Designing a nanobody against a bacterial GIY-YIG nuclease family protein

The target is a bacterial GIY-YIG nuclease family protein: MTTEKRKQLKDAYRDRHPEMGVLFFRCTPTSETFLMSATDIPAKFNHLRFQLADGLCPNKRLQELWKEYGEAAFETGTVKTLKYDDPNADHTEDLELLLELCLLDDPSSQRLWK

The starting nanobody, numbered sequentially along its chain, is: QVQLVESGGGLVQAGDSLRLSCAASGLTVSSYNNGWFRQAPGREREFVASIRDNSIRRYGTDSVKGRFAISRDNAKNTMYLQMNSLKPEDTAVYYCAAYRYDDDNSIKIYWGQGTQVTVSS

Folding the sequences together gives this model.
């Protein structure tokens, strides 16, 4: 790998902008919807699915539904994204505001993380 | 460029009323959704009230609903929170926010610096 290619890879990694915002899990049979904020939504989905597969999800209700109905019964995705310039800045307050707004827009939803 | 400045906080007694103001510059409040949030020591920032660009109002908890009223004065480019029947539990730093969704379903958020409200028993 050339020195120029190595610099290009380092610059791309530093400048990456993963989707940031609020994700959902929705149990279709019960209509129960779980929301949480994430600085890296794809990465958080991978982590949660790993926890759910192993029976280690801290949200007891979500874990129960996952065991009872299985992964195929869930819809998952992004509710809203947060626009940001610097991925390395602190986005905690913006993400908390966005999560609150999403919960208000869907009264049937609940926090995944308490 | 954009600035939100809260004012009107202070020390009051339980049962008192207080009106918070949030003056905006660099944006037009009527073109944004506007909100009030509060943060007590050691707690996460929580939603209090919002008024959308279509003037629909929302309130956080049942205890806030009926005691607090959000409004705005577009001519003064200022948002307000009227707080009635204050309780010690309302003690917090109150922040105003202005936010708007872009075409791609993303959000941009502006915050004020906060104003302290302290309610003694």

All structures and binding effects described here are computed predictions, and none has been measured.

What happens when the nanobody takes Arg52→Tyr in its CDR2 loop, with Tyr101→Trp and Ile107→Asn in CDR3?

Result: The candidate ranks far worse than the start, which remains the working design. Arg52 originally forms a salt bridge with target Asp105, Tyr101 rests against target Lys80, and Ile107 meets target Leu82 and Leu98. No reliable complex emerges, but a polar asparagine plausibly suits those leucines poorly.

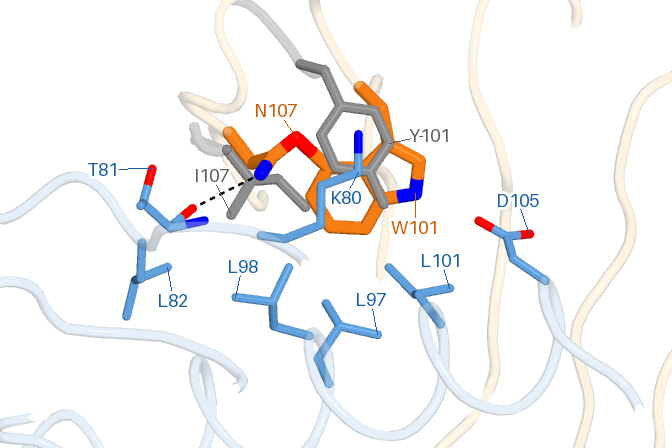
Ile107→Asn and Tyr101→Trp near target Lys80, Leu82 and Leu98, with old side chains gray, new ones orange and target residues blue. In every panel, a dashed line is a polar contact in that particular model; some don't hold up in repeat predictions, and the text doesn't count them.

How do Asn105→Gly and Ile109→Val fare in CDR3?

Result: Predicted affinity is much lower, and the binding mode is uncertain. Asn105 hydrogen-bonds to target Val79, Lys80 and Thr81, while Ile109 touches target Leu82, Asp94 and Leu97. Glycine removes a side chain and adds flexibility, which may loosen the pairing with the target's strand.

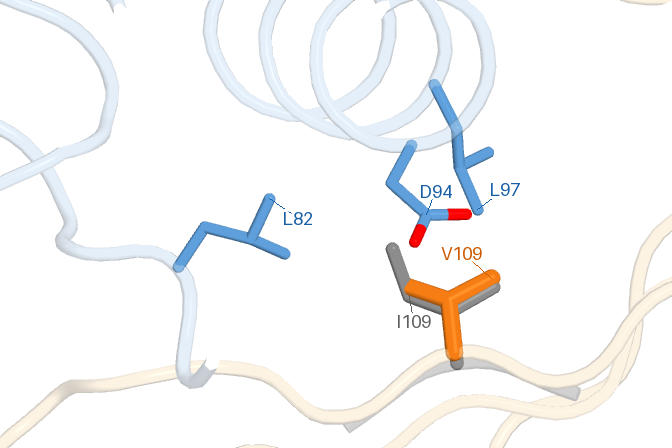
Ile109→Val beside target Leu82, Asp94 and Leu97.

What about Arg57→Ile in CDR2 with Ser106→Thr in CDR3?

Result: This candidate ranks better and becomes the working design. Ser106 lies against target Thr81 and Lys83; threonine hydrogen-bonds to Thr81 and touches Leu82 and Lys83. Its branched side chain favors an extended backbone, which may help, although position 57, with no stable contact before or after, could also contribute. Elsewhere, Tyr101 gains contact with target Leu98, while Asp102 loses its salt bridge to target Lys83 and Asn105 its bond to target Val79.

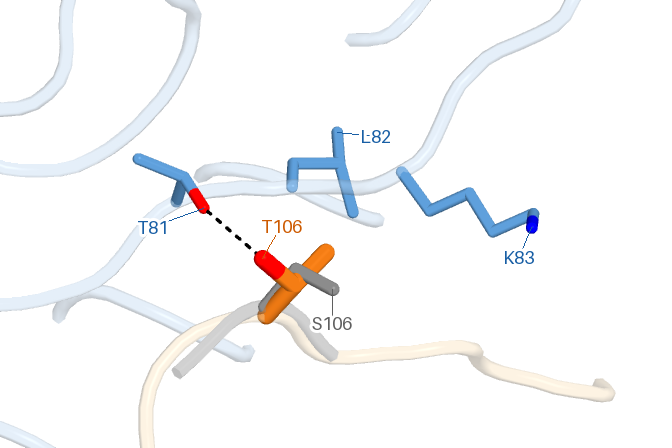
Ser106→Thr beside target Thr81, Leu82 and Lys83.

Do the CDR3 mutations Tyr99→Phe and Ile109→Val help or hurt?

Result: The pair is predicted to be severely damaging. Tyr99 covers Leu97 and Leu101 on the target's helix, and Ile109 meets target Asp94 and Leu97. Each mutation trims very little, and without a dependable structure the size of the loss is unexplained.

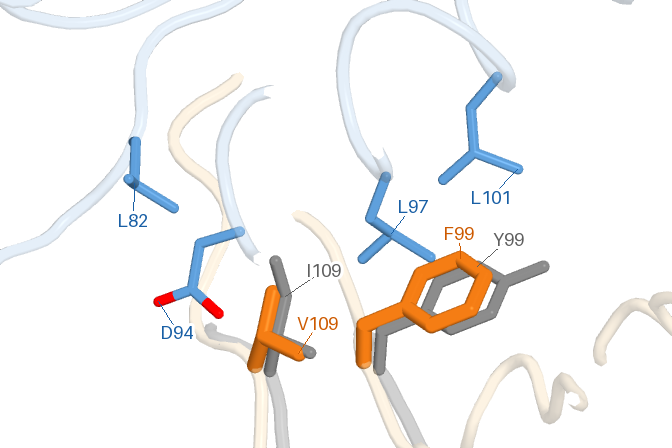
Ile109→Val and Tyr99→Phe near target Asp94, Leu97 and Leu101.

What follows from Arg58→Tyr in CDR2, together with Tyr101→Phe and Ile107→Leu?

Result: The candidate is inferior by the score. Position 58 trades a salt bridge with target Asp105 for contact with target Leu104. Leu107 keeps isoleucine's hydrophobic partners but loses the backbone hydrogen bond to target Lys83, while Phe101 preserves tyrosine's contacts. The lost polar interactions are the likelier cost.

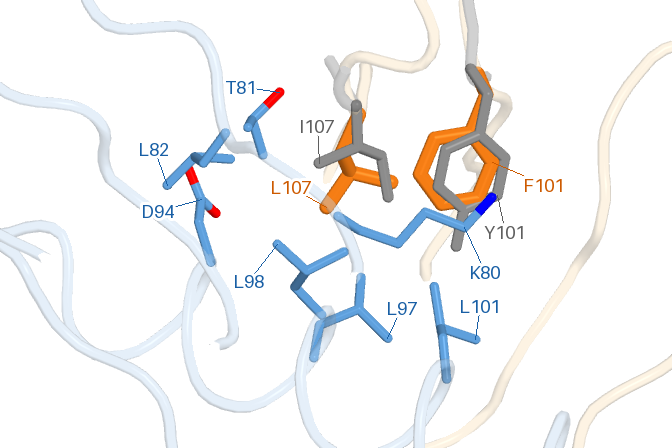
Ile107→Leu and Tyr101→Phe near target Lys80, Leu82 and Leu98.

How does the working design respond to Tyr101→Met and Thr106→Ile?

Result: It ranks far worse, with no trustworthy placement on the target. Isoleucine branches like threonine but lacks its hydroxyl, so the hydrogen bond to target Thr81 may be lost. Methionine also removes the ring lying against target Lys80 and Leu98.

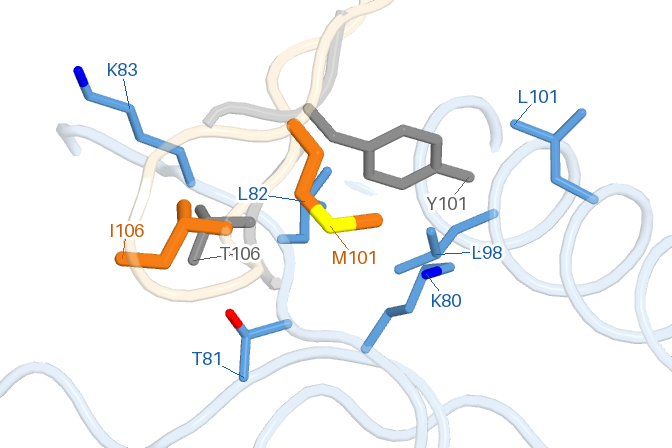
Thr106→Ile and Tyr101→Met near target Lys80, Thr81 and Leu98.

What if Thr106→Ser accompanies Ile107→Leu?

Result: Predicted affinity is lower. Position 106 loses its hydrogen bond to target Thr81, neither residue now touches target Leu82, and binder Trp111 leaves target Glu93. Binder Asp102 and Asn105 recover their original bonds to target Lys83 and Val79, apparently too little compensation.

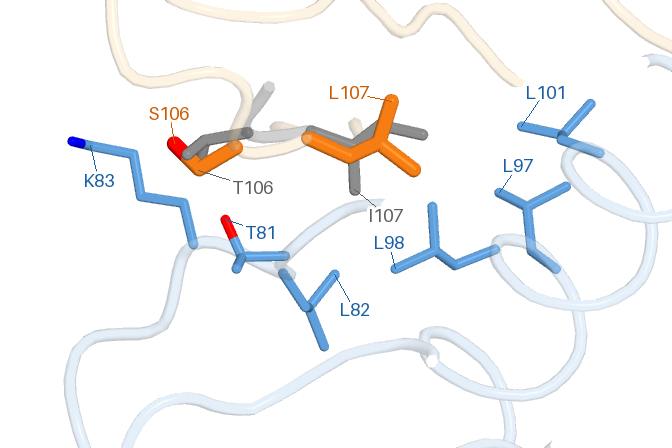
Ile107→Leu and Thr106→Ser near target Thr81, Leu82 and Leu98.

Where do the neighboring CDR3 mutations Ile107→Met, Lys108→Glu and Ile109→Val lead?

Result: The combination is predicted to be advantageous and is carried forward. Met107 keeps the backbone bonds to target Thr81 and Lys83 and the contact with Leu98, exchanging Leu82 for Leu97. Val109 retains target Asp94 and Leu97, although Trp111 loses target Glu93. Flexible methionine may fit the helix better, but Glu108, which like the lysine has no lasting contact, could matter through its charge.

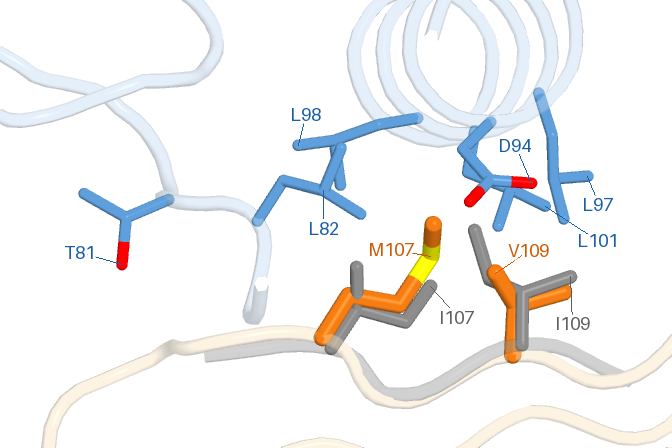
Ile107→Met and Ile109→Val near target Asp94, Leu97 and Leu98.

What is the effect of Tyr101→Val with Asn105→Thr?

Result: The candidate ranks far below the new working design, and its pose is unresolved. Valine may be too short to span target Lys80 and Leu98 as tyrosine does, and threonine may not reproduce asparagine's hydrogen bond to Lys80.

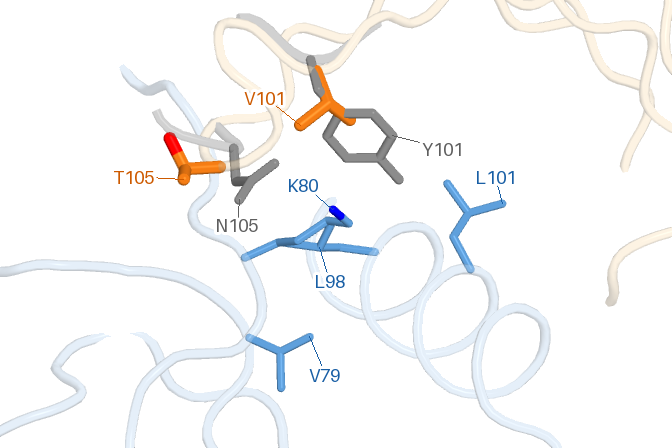
Asn105→Thr and Tyr101→Val near target Val79, Lys80 and Leu98.

How do Thr106→Ser and Met107→Ile, both returns to starting residues, perform?

Result: Predicted affinity falls sharply, and no convincing complex forms. Thr106's bond to target Thr81 and Met107's contact with target Leu97 may be lost. Since serine and isoleucine both engage the target in the starting design, their value seems to depend on their neighbors.

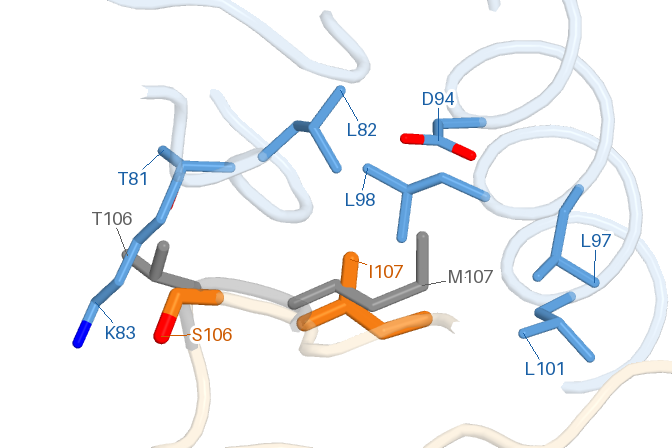
Met107→Ile and Thr106→Ser near target Thr81, Leu82 and Leu97.

What do Tyr99→Arg and Tyr101→Asn do?

Result: They are predicted to be highly damaging. Between them, the tyrosines cover target Leu97, Leu98 and Leu101, along with Lys80. The new contacts cannot be assigned, but charged or small polar side chains are probably poor partners for a leucine patch.

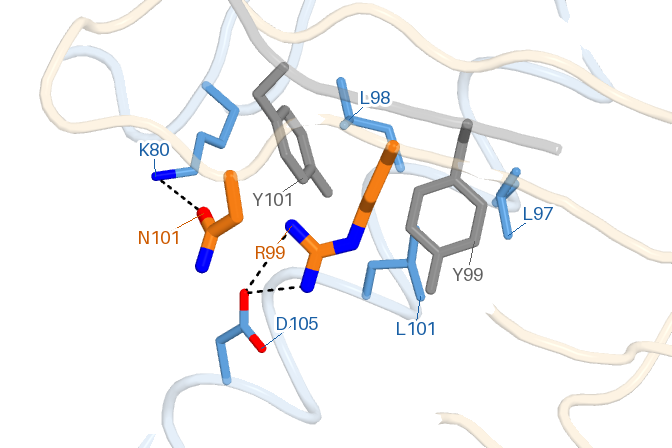
Tyr99→Arg and Tyr101→Asn near target Leu97, Leu98 and Leu101.

How does Tyr101→Trp combine with Thr106→Ser?

Result: This candidate is far inferior by the score and lacks a settled pose. Tryptophan may be too bulky beside target Lys80 and Leu98, while serine gives up a methyl group that may support contact with target Leu82.

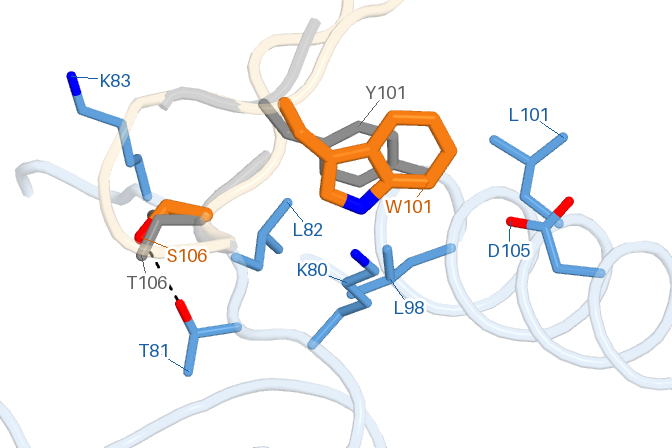
Tyr101→Trp and Thr106→Ser near target Lys80, Leu82 and Leu98.

What comes of Arg58→Phe, Asn105→Ser and Thr106→Ser?

Result: The candidate ranks worse. Phe58 touches target Leu104 in place of the salt bridge to Asp105. Both serines keep their hydrogen bonds to target Thr81, but Ser105 loses the bond to target Lys80 and Ser106 the contact with target Leu82. These losses seem to outweigh a restored salt bridge between binder Asp102 and target Lys83.

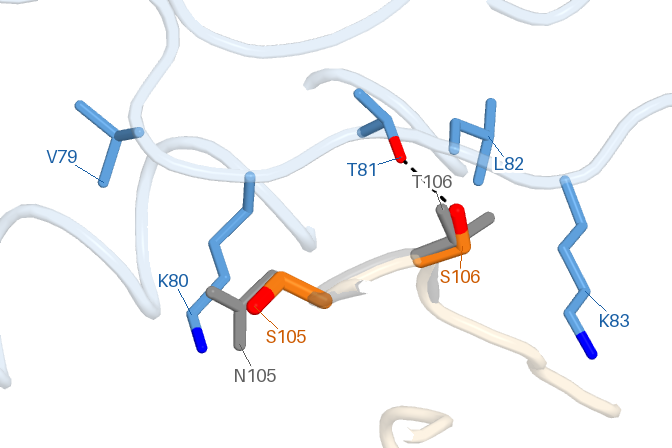
Thr106→Ser and Asn105→Ser along target Val79 to Lys83.

Does Arg52→Glu with Tyr101→Phe change the ranking?

Result: Predicted affinity is higher, and both mutations join the working design. Phe101 keeps target Lys80 and Leu98 and adds target Leu101, suggesting that a ring without a hydroxyl suits this patch. Trp111 also regains target Glu93. Arg52 has no persistent contact by this stage, nor does Glu52, though the charge reversal may still contribute.

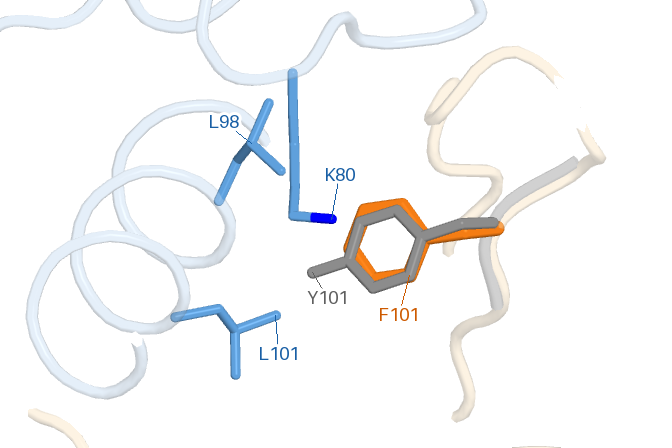
Tyr101→Phe beside target Lys80, Leu98 and Leu101.

What happens with Tyr99→Phe, Phe101→Tyr and Val109→Leu?

Result: The candidate ranks much worse. Phe99 loses target Leu97 and Tyr101 loses target Leu101, while Leu109 keeps valine's partners. In the binder's framework, Arg45 gains a salt bridge to target Glu93 and Phe47 reaches target Leu101, but CDR3's thinner coverage of the helix may matter more.

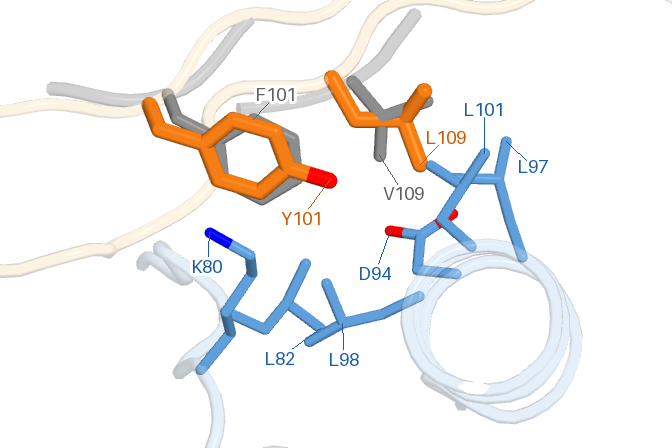
Phe101→Tyr and Val109→Leu near target Asp94, Leu97 and Leu101.

How do Arg58→Ser, Tyr99→Asn and Thr106→Ser fare together?

Result: They are predicted to be very damaging. Ser58 meets target Leu104 instead of Asp105, Asn99 keeps target Leu97 but not Leu101, and Ser106 retains only target Lys83. The shorter side chains appear to loosen the hold on both helix and strand, despite a salt bridge gained between binder Arg45 and target Glu93.

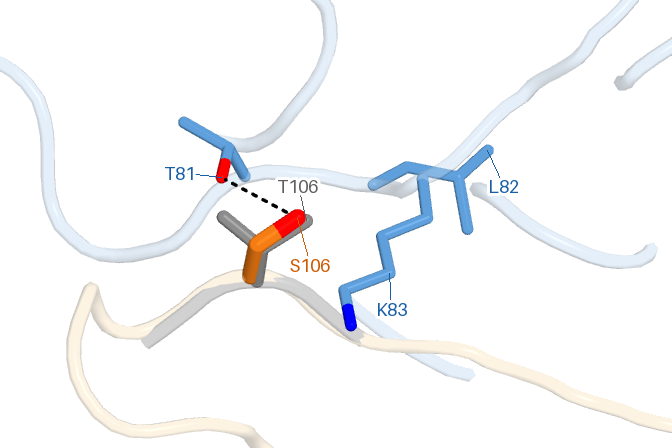
Thr106→Ser beside target Thr81, Leu82 and Lys83.

What about Arg58→Val with Tyr99→Lys?

Result: Predicted affinity is far lower, with no reliable arrangement of the chains. Valine cannot form arginine's salt bridge to target Asp105, and lysine would bring a charge to target Leu97 and Leu101 in place of a ring. Either could explain the drop.

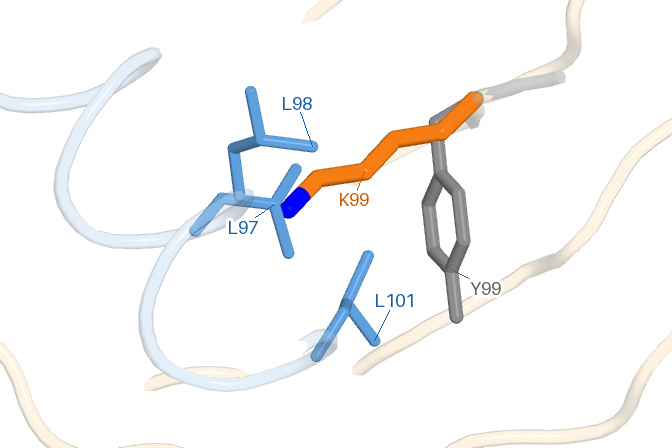
Tyr99→Lys, laid onto the earlier design's pose, near target Leu97, Leu98 and Leu101.

Where does a candidate with Tyr99→Ile and Met107→Asp rank?

Result: It is greatly inferior by the score, and its placement is uncertain. Met107 sits against target Leu97 and Leu98, where burying aspartate's charge would probably be costly. Isoleucine at 99 remains hydrophobic but may lack tyrosine's reach.

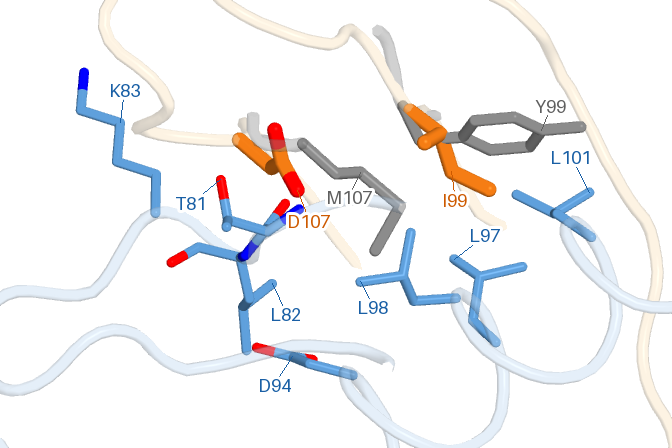
Met107→Asp and Tyr99→Ile, overlaid on the earlier design's pose, near target Asp94, Leu97 and Leu98.

What do Phe101→Leu and Thr106→Asn bring?

Result: The pair ranks far worse and yields no dependable complex. Leucine may not cover target Lys80, Leu98 and Leu101 as the flat ring does. Asparagine can form hydrogen bonds, but may fit less well than threonine along target Thr81 to Lys83.

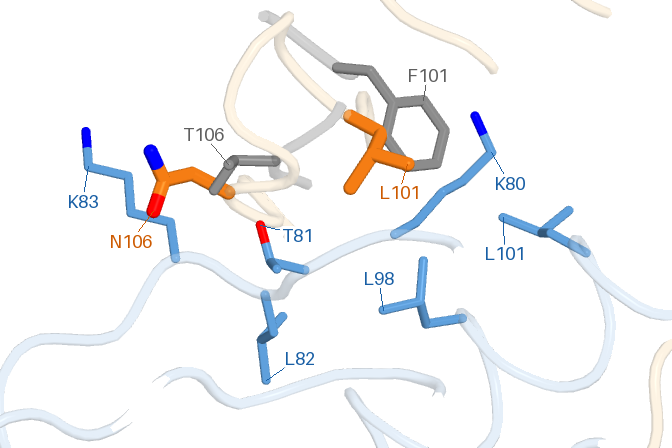
Phe101→Leu and Thr106→Asn, placed on the earlier design's pose, near target Lys80, Thr81 and Leu98.

The best design overall carries Arg52→Glu, Arg57→Ile, Tyr101→Phe, Ser106→Thr, Ile107→Met, Lys108→Glu and Ile109→Val. It ranks far better than the start, and its interface is predicted with confidence.

Its sequence is: QVQLVESGGGLVQAGDSLRLSCAASGLTVSSYNNGWFRQAPGREREFVASIEDNSIIRYGTDSVKGRFAISRDNAKNTMYLQMNSLKPEDTAVYYCAAYRFDDDNTMEVYWGQGTQVTVSS

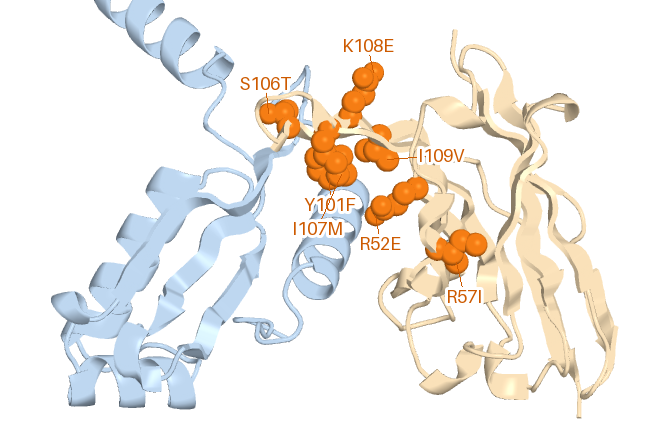
The whole final complex, with the target pale blue, the binder pale orange and the side chains that differ from the start as orange spheres.

The predictions favor a CDR3 that pairs with the target's strand while covering the leucines of its helix. Along the strand, binder Asn105 and Met107 bond backbone to backbone with target Thr81, and Met107 also with Lys83 just beyond it. Asparagine at 105 adds a hydrogen bond to target Lys80, and threonine at 106 combines a bond to target Thr81 with contact on Leu82.

Against target Leu97, Leu98 and Leu101, the favored side chains are tyrosine at 99, phenylalanine at 101 and methionine at 107, accompanied by valine at 109. Arg58 supplies a positive charge for target Asp105. The binder's framework, never mutated here, completes the interface: Phe37 meets target Leu97, Arg45 meets Glu93, Phe47 covers Glu100 and Leu104, and Trp111 touches Glu93 and Leu97 while hydrogen-bonding to Asp94.

The predictions disfavor candidates that put charged or small polar residues against the leucines, use tryptophan or a nonaromatic residue at 101, or replace Arg58, Tyr99, Asn105 or Thr106. Because every candidate combines mutations, these preferences are inferences about residues working together: Ile109→Val appears in candidates that rank far worse, yet is favored in the company of Met107 and Glu108.